# Substitutions in an antibody Fv directed at a DUF2750 protein

The target is a DUF2750 domain-containing protein: MDFTSVTHLHPLPKEFLLKISILKFLMYTGSLWGLYYNGWAMTSDHQDHIFPFWLTSFQAKKYAKKYWPNYTPRRITHENFQLALLPTLSRLNVLPTLYHTTQKFKLSCHQMTYLFFNQPKMV

The starting antibody Fv has the sequence: VH: QVQLVQSGAEVKKPGASVKVSCKAFGYNFLIFPIHWVRQAPGQGLEWVGWIRGPDGDTRYAQKFQGRVTMTRDTSISTAYMELSRLRSDDTAVYYCARTTPNQILALDSWGQGTMVTVSS VL: DIQMTQSPSSVSASVGDRVTIACQASQYINYALNWYQQRPGKAPQLLIYAADTLQSGVPSRFSGSGSGTDFTLTINSLQPEDFATYYCQQFYSLSRTFGGGTKLEIK

The two are predicted to dock like this:
């Protein structure tokens, strides 16, 4: 299986690539957060169905206070994100989308897996 | 409880426009998009489009592009659908509906419907 | 737009029967399909979402199956209150499309 052909399914935004090392570090050392109220928050924009997630509970809570009242941050372990959430989002054609500061980085479920979860052991 | 209450029945002539309202109760109107779905007498359901509360962003079915305009007034939790250049085949019940976040983008709450009759 | 084709357009059955309703998408939609029930004179109600997950409060005699392009709604042990029209609806794209509906008539 050619891993390079798989990474071309959804173009990565330039702003994301410039930040990739910092984002990998924050994801490795921290937790991932969604918004929850009797189910996970999802939405749509002009292009895609979106599952929003954050790198800190503070950023998630700040967003929820402004746009998603009654929602609270809920932690998603890396294992649950990779093994439960991403397959579900893929089946439903929903993009995991990192909300970081004022930017929103859409990633296919495949890009998330390739970039953050199924990499070879680090040296 | 979540409730969507629509404006009353309308009778219009061909070439006119109609504006149907949908007032939301029991939830934060800004969070969930409002969809509009119509049903001609004795016929099936037909999706017209949706509007997002916070930014007023819209998407319309191709068939209605150029004739439909969806707006909202967030201060009164009300969505509107306006259909212009009405024809007799626009006669239908028009429903508004919304999703919840614990549903996979499904329409789980529906208004009572607004009958729009287009006749000369 | 993704076209949704339902069959049959109508079916007559007796209380206690098992009924199946088919829905076919014009392209691959994975599991992104919902089923609605509409009783005469009423607004539609969500029955099943994501192809096979029952909405809260829906009787277990209803089930959904399928993925990709071919989907089935099954009603086991038909009850008098199941007299209604059933619609499938895709949400794979941002544009939603409904099937033409299947009217279930009780003999």
């Amino acid at each position: 299986m050619d891993f390079t052909s798989v990474t071309h399914l959804h173009p990565l935004p330039k702003e994301f690539l410039l930040k990739i090392s910092i984002l990998k570090f924050l994801m490795y050392t921290g937790s991932l957060w969604g918004l929850y109220y009797n189910g996970w928050a999802m939405t749509s924009d002009h292009q895609d169905h979106i599952f929003p997630f954050w790198l800190t509970s503070f950023q998630a809570k700040k967003y929820a206070k402004k746009y998603w009242p009654n929602y609270t941050p809920r932690r998603i372990t890396h294992e649950n994100f990779q093994l439960a959430l991403l397959p579900t989002l893929s089946r439903l054609n929903v993009l995991p989308t990192l909300y970081h500061t004022t930017q929103k980085f859409k990633l296919s479920c495949h890009q998330m897996t390739y970039l953050f979860f199924n990499q070879p052991k680090m040296v | 409880q979540v409730q969507l209450v629509q404006s009353g029945a309308e009778v219009k002539k061909p070439g006119a426009s109609v504006k149907v309202s949908c007032k939301a109760f029991g939830y934060n109107f800004l969070i969930f998009p409002i969809h509009w779905v119509r049903q001609a007498p004795g016929q099936g359901l037909e999706w017209v489009g949706w509007i997002r509360g916070p930014d007023g962003d819209t998407r319309y079915a191709q068939k209605f592009q150029g004739r439909v305009t969806m707006t909202r007034d967030t201060s009164i939790s009300t969505a509107y659908m306006e259909l212009s250049r009405l024809r007799s085949d626009d006669t239908a019940v028009y429903y508004c509906a919304r999703t919840t976040p614990n549903q996979i983008l499904a329409l789980d709450s529906w208004g009572q419907g607004t009958m729009v009759t287009v006749s000369s | 737009d993704i076209q949704m084709t339902q069959s049959p357009s109508s079916v007559s059955a007796s209380v206690g029967d098992r009924v199946t309703i088919a829905c076919q998408a014009s392209q691959y939609i994975n599991y992104a399909l919902n089923w609605y029930q509409q009783r005469p004179g009423k607004a539609p109600q969500l029955l099943i979402y994501a192809a096979d997950t029952l909405q809260s409060g829906v009787p277990s005699r209803f089930s959904g199956s399928g993925s990709g392009t071919d989907f089935t709604l099954t009603i086991n042990s038909l009850q008098p209150e199941d007299f209604a029209t059933y619609y499938c609806q895709q949400f794979y794209s941002l544009s939603r499309t409904f099937g033409g509906g299947t009217k279930l008539e009780i003999k």

The site consists mostly of loops. The target's Met42–Asp48 loop and the strand residue His49 meet both VH and VL. Target Trp68, Pro69 and Tyr71 face VH, while the helical Arg91 and Leu92, followed by Asn93, face VL.

All structures here are computed, and each effect on binding is inferred from the modelled interface rather than measured. Residues are numbered sequentially along each chain. Every step starts from the parent sequence, the best design up to that point.

## Step 1: VL I29V

VL Ile29, in CDR-L1, only grazes target Arg91. With valine in its place, the design is expected to bind about as well as before. Val29 remains peripheral, so the missing methyl group probably matters little, although VL Ala32 now rests against target Leu92. The parent sequence stands.

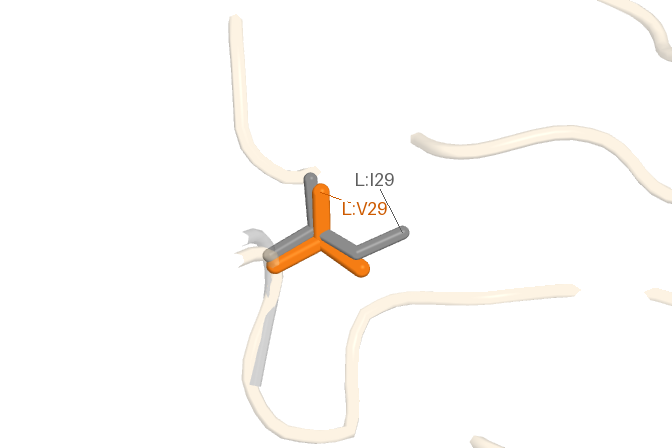
VL I29V, with the old side chain gray and the new one orange; target residues, blue in other close-ups, are too distant to appear. These views use one predicted model apiece and draw its polar contacts as dashes; only those that persist from model to model count as bonds in the text.

## Step 2: VH T58A with VL S93E and R96H

VH Thr58 brushes target His46. The backbone of VL Ser93 hydrogen-bonds to target His49, which VL Arg96 scarcely reaches. Predicted binding is essentially unchanged, and the changes are dropped. Glu93 loses the hydrogen bond, but VH Ile104 gains packing against target Thr43 and His49, and VH Pro101 trades packing on target Tyr71 for a backbone hydrogen bond. Gains and losses may cancel.

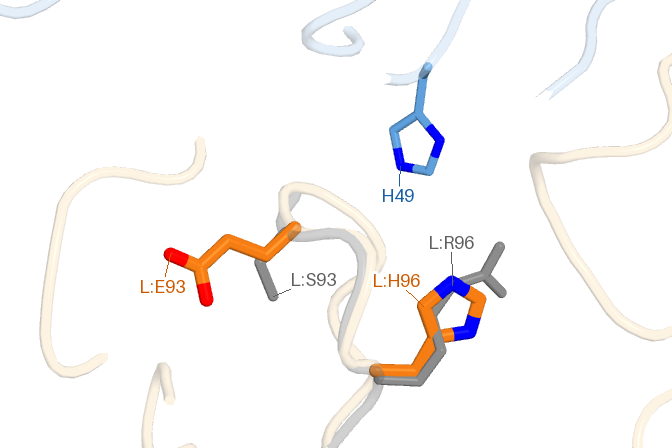
VL S93E and R96H beside target His49.

## Step 3: VH W50E with VL F91V

VH Trp50 lightly touches target Ser44 and Asp45. VL Phe91 lies against target Leu92 and bonds through its backbone to His49. The variant is expected to be a much weaker binder and is discarded. Its complex cannot be modelled reliably. Removing two aromatic rings may deprive the binding loops of support, but neither change can be blamed alone.

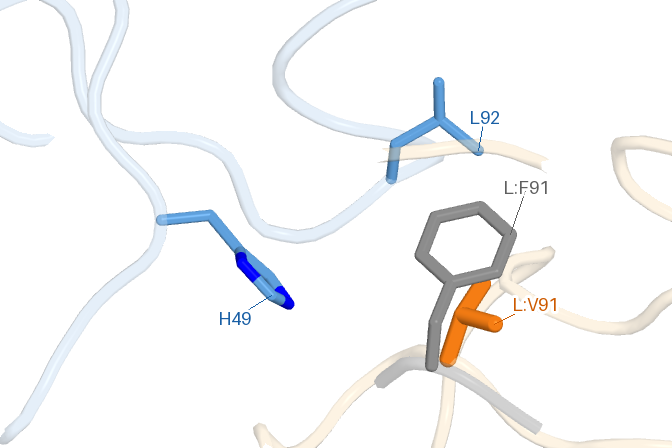
VL F91V with target His49 and Leu92.

## Step 4: VH P101S with VL S93A and L94R

VH Pro101 contacts target Tyr71, VL Ser93 makes its backbone bond to target His49, and VL Leu94 lies along the target from His46 to His49. A weaker binder is expected, so the parent sequence is retained. No dependable structure emerges. Serine may loosen CDR-H3, or the long, charged arginine may fit poorly where leucine sat.

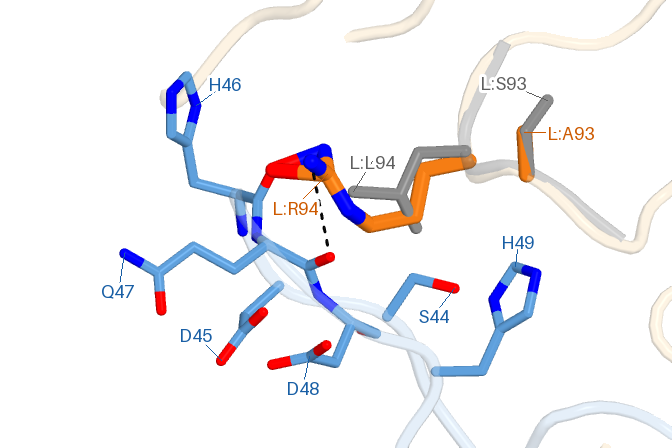
VL L94R and S93A beside the target segment from Ser44 to His49.

## Step 5: VL Y92G

VL Tyr92, in CDR-L3, both packs against target Asn93 and hydrogen-bonds to it through the backbone. This change alone is expected to give a far weaker binder and is rejected. The variant's placement on the target is uncertain. Glycine removes the ring and frees the backbone, plausibly undermining both interactions at once.

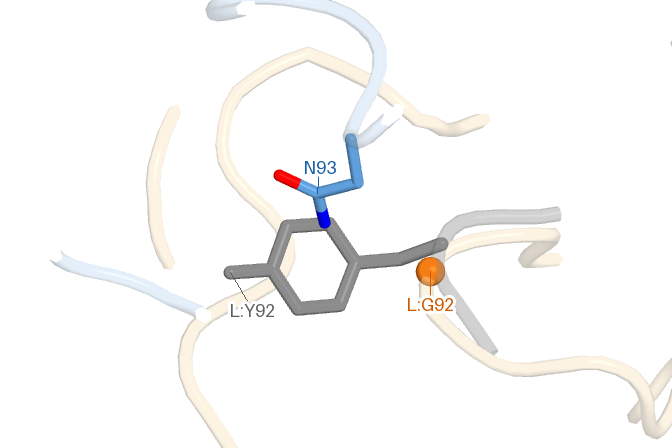
VL Y92G next to target Asn93.

## Step 6: VH I31T, P33E and D108A

VH Ile31, in CDR-H1, sits against target Trp68, Pro69 and Tyr71. Neither VH Pro33 nor VH Asp108 has a persistent target contact. The resulting design is expected to be a stronger binder and becomes the parent sequence.

Thr31 keeps the packing on Trp68 and adds a backbone hydrogen bond to it, Glu33 bonds to target Ser44, and Ala108 still makes no lasting contact. The new polar interactions may explain the gain, since a carboxylate is a good partner for serine, but no change is tested separately.

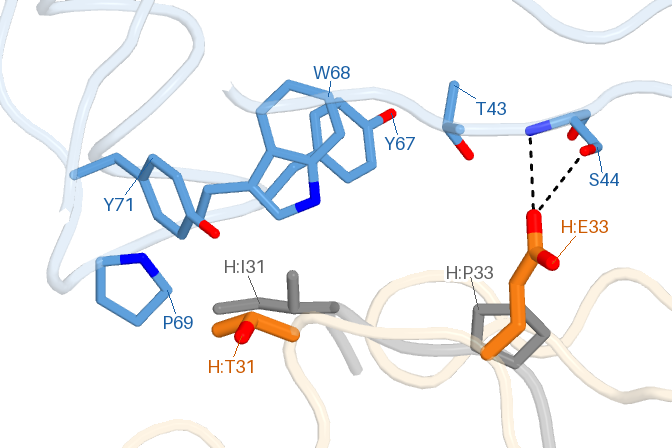
VH I31T and P33E with target Thr43, Ser44, Tyr67, Trp68, Pro69 and Tyr71.

## Step 7: VH W50Q and D55W with VL A32D

VH Trp50 skims target Ser44 and Asp45, VH Asp55 has no regular target partner, and VL Ala32 just reaches target Arg91 and Leu92. Predicted binding becomes much weaker, and the set is abandoned. Without a trustworthy complex, the cause is open: the loss of Trp50, added bulk at 55 or a charge beside Leu92 could each contribute.

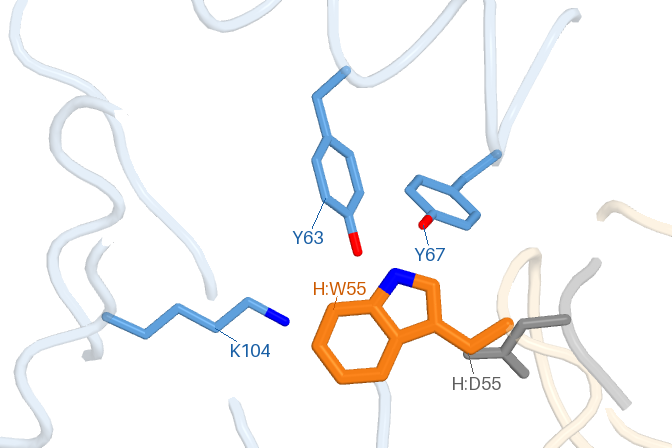
VH D55W, with the variant laid onto the earlier design's pose, near target Tyr63, Tyr67 and Lys104.

## Step 8: VH T31M with VL R96N

VH Thr31 packs against and bonds to target Trp68, while VL Arg96 is at the fringe of target His49. The pair is expected to make a far weaker binder, so both parent residues stay. The new contacts cannot be established. Position 31 may prefer a β-branched residue such as threonine or isoleucine, or position 96 may tolerate histidine but not asparagine.

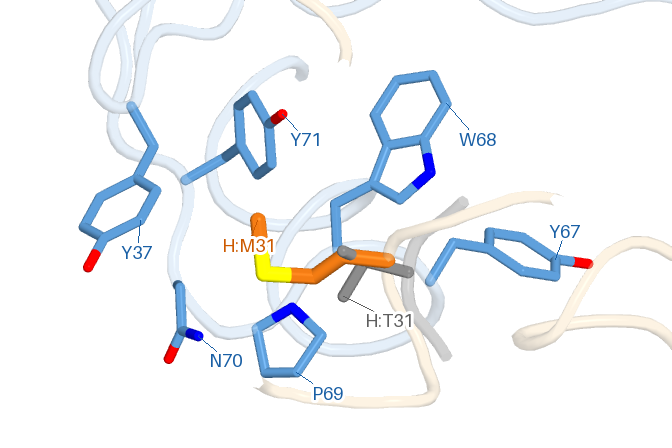
VH T31M, with the variant laid onto the earlier design's pose, beside target Tyr37 and Tyr67 through Tyr71.

## Step 9: VH R52N and N102L

VH Arg52, in CDR-H2, hydrogen-bonds to target Thr43 and the backbone of Ser44. VH Asn102 makes only glancing contact with target Asn38. This variant is expected to be a weaker binder and is not kept. The shorter Asn52 holds Ser44 but loses Thr43, and Leu102 settles against target Asn38 and Gly39. Leucine's side chain cannot hydrogen-bond, and its packing may be poor compensation on these polar loops.

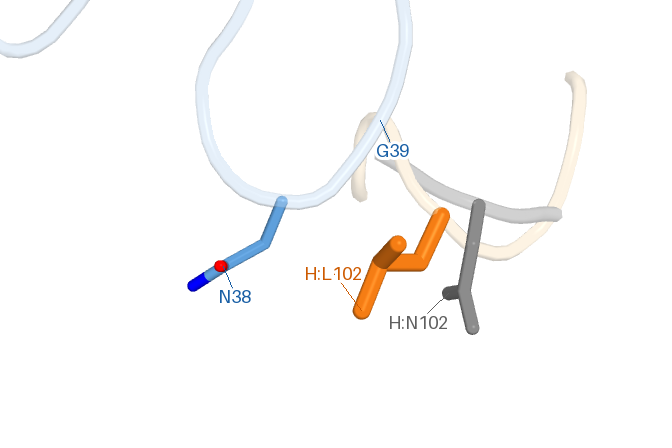
VH N102L with target Asn38 and Gly39.

## Step 10: VH L105F

VH Leu105, in CDR-H3, rests on target His49. Phenylalanine is expected to yield a stronger binder, and it is carried forward. The ring keeps His49 and extends to target Leu92 and Val94, probably filling a hydrophobic patch that leucine leaves uncovered.

Contacts also shift elsewhere. VH Asn102 packs against target Tyr37 and Asn38, VL Asn30 bonds to the backbone of target Ser90, and VH Arg52 loses its bond to target Thr43.

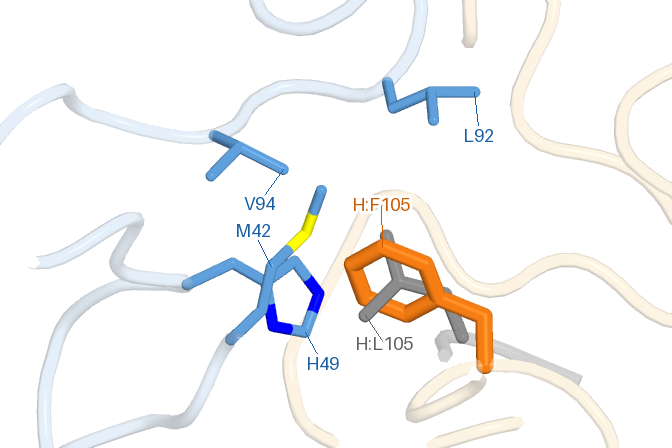
VH L105F among target Met42, His49, Leu92 and Val94.

## Step 11: VH P54L

VH Pro54, in CDR-H2, leans on target Tyr67. The leucine variant is expected to be a comparable binder, and proline stays. Leu54 meets the same ring, suggesting that either nonpolar side chain serves. The backbone bond from VL Ser93 to target His49 disappears without evident cost.

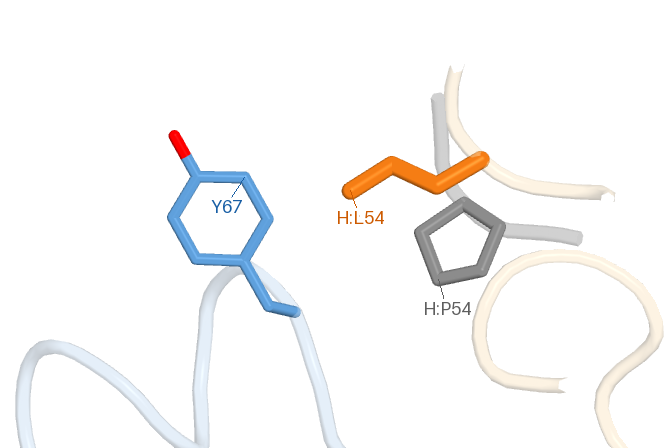
VH P54L beside target Tyr67.

## Step 12: VH R52K and I104P

VH Arg52 now bonds only to the backbone of target Ser44, and VH Ile104 covers target Met42 and Thr43. Together the changes are expected to produce a stronger binder, and both enter the parent sequence.

Lys52 keeps Ser44 and restores the hydrogen bond to Thr43, while Pro104 retains Met42. VH Phe105 loses target Leu92, and VL Ser93 loses its bond to target His49. A better-placed donor, a stiffer CDR-H3 or both may outweigh these losses.

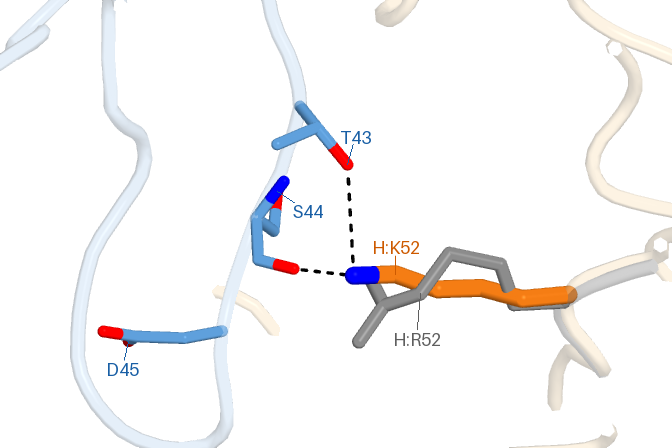
VH R52K with target Thr43, Ser44 and Asp45.

## Step 13: VL A32V

VL Ala32, in CDR-L1, makes faint contact with target Arg91 and Leu92. With valine, the Fv is expected to be a weaker binder, so alanine is retained.

Val32 and VL Tyr49 both gain packing on Leu92, VH Phe105 reaches target Thr43, and VH Glu33 recovers a bond to target Ser44 that had lapsed. However, Arg91 loses its packing with VL Asn30 and its backbone-to-backbone bond with VL Tyr31. The extra bulk may displace CDR-L1 from contacts worth more than those gained.

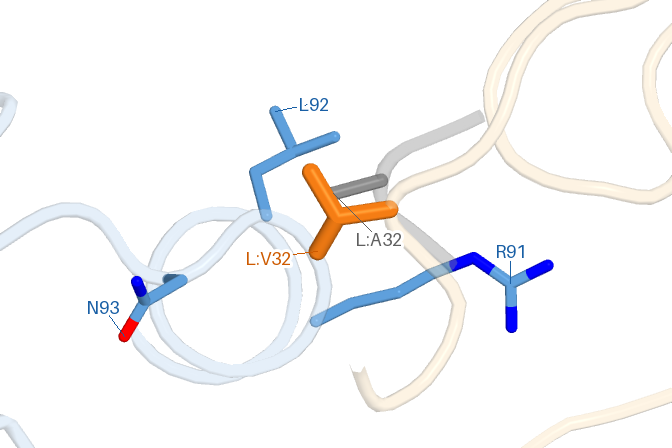
VL A32V near target Arg91, Leu92 and Asn93.

## Step 14: VH D57H and P101N

VH Asp57 hydrogen-bonds to and packs against target His46. VH Pro101 nestles among target Ala41, Trp68 and Tyr71 and pairs its backbone with that of Met42. Expected binding is about the same, and the parent sequence stands. His57 reproduces the aspartate's contacts. Asn101 instead packs against target Tyr37 and Asn38 and bonds to Tyr71 and the Tyr37 backbone, while VH Pro54 loses target Tyr67. One set of interactions apparently substitutes for another.

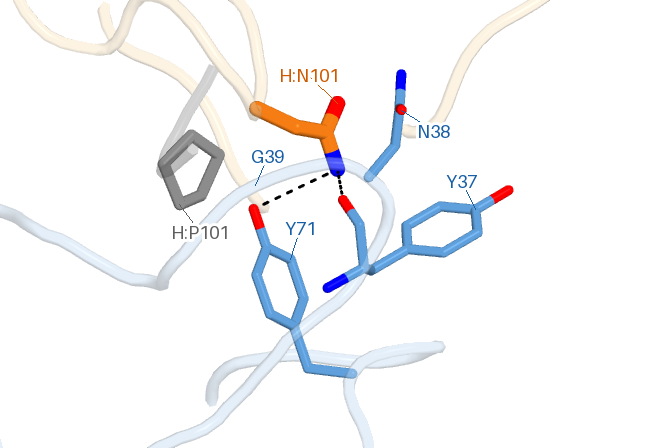
VH P101N, with the old binder laid onto the new pose, near target Tyr37, Asn38, Gly39 and Tyr71.

## The design with VH I31T, P33E, R52K, I104P, L105F and D108A

The best design comes from step 12. Its interface is modelled with confidence, and it is expected to be a much stronger binder than the starting Fv.

Its sequence is: VH: QVQLVQSGAEVKKPGASVKVSCKAFGYNFLTFEIHWVRQAPGQGLEWVGWIKGPDGDTRYAQKFQGRVTMTRDTSISTAYMELSRLRSDDTAVYYCARTTPNQPFALASWGQGTMVTVSS VL: DIQMTQSPSSVSASVGDRVTIACQASQYINYALNWYQQRPGKAPQLLIYAADTLQSGVPSRFSGSGSGTDFTLTINSLQPEDFATYYCQQFYSLSRTFGGGTKLEIK

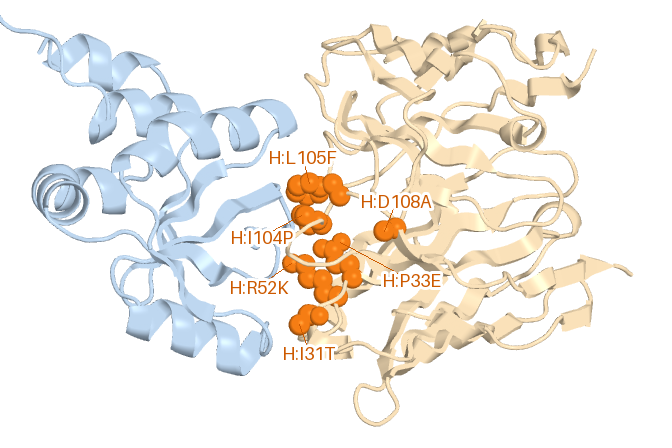
The whole final complex, with the target pale blue, the binder pale orange and side chains that differ from the start as orange spheres.

In VH, the predictions favor hydrogen-bonding side chains along the target's polar loop: Lys52 for Thr43 and Ser44, and Asp57 and Arg59 for His46. They favor an aromatic ring at VH 105 against target Met42, His49 and Val94, with the compact VH Pro104 alongside. VH Thr31 and Pro101 cover the area around target Trp68, while the polar VH Asn102 bonds to target Tyr71 and the backbone of Tyr37 and Asn38. Of the retained changes, only L105F is tested alone.

In VL, the predictions favor the original residues: Asn30 and Tyr31 against target Arg91, Asp52 in a salt bridge with it, aromatic Phe91 and Tyr92 against target Leu92 and Asn93, and Leu94 along target His46–His49. They argue directly against glycine at VL 92 and valine at VL 32. Less certainly, because the changes come in combinations, they also discourage replacing VH Trp50, VL Phe91 or VL Leu94, and placing methionine at VH 31.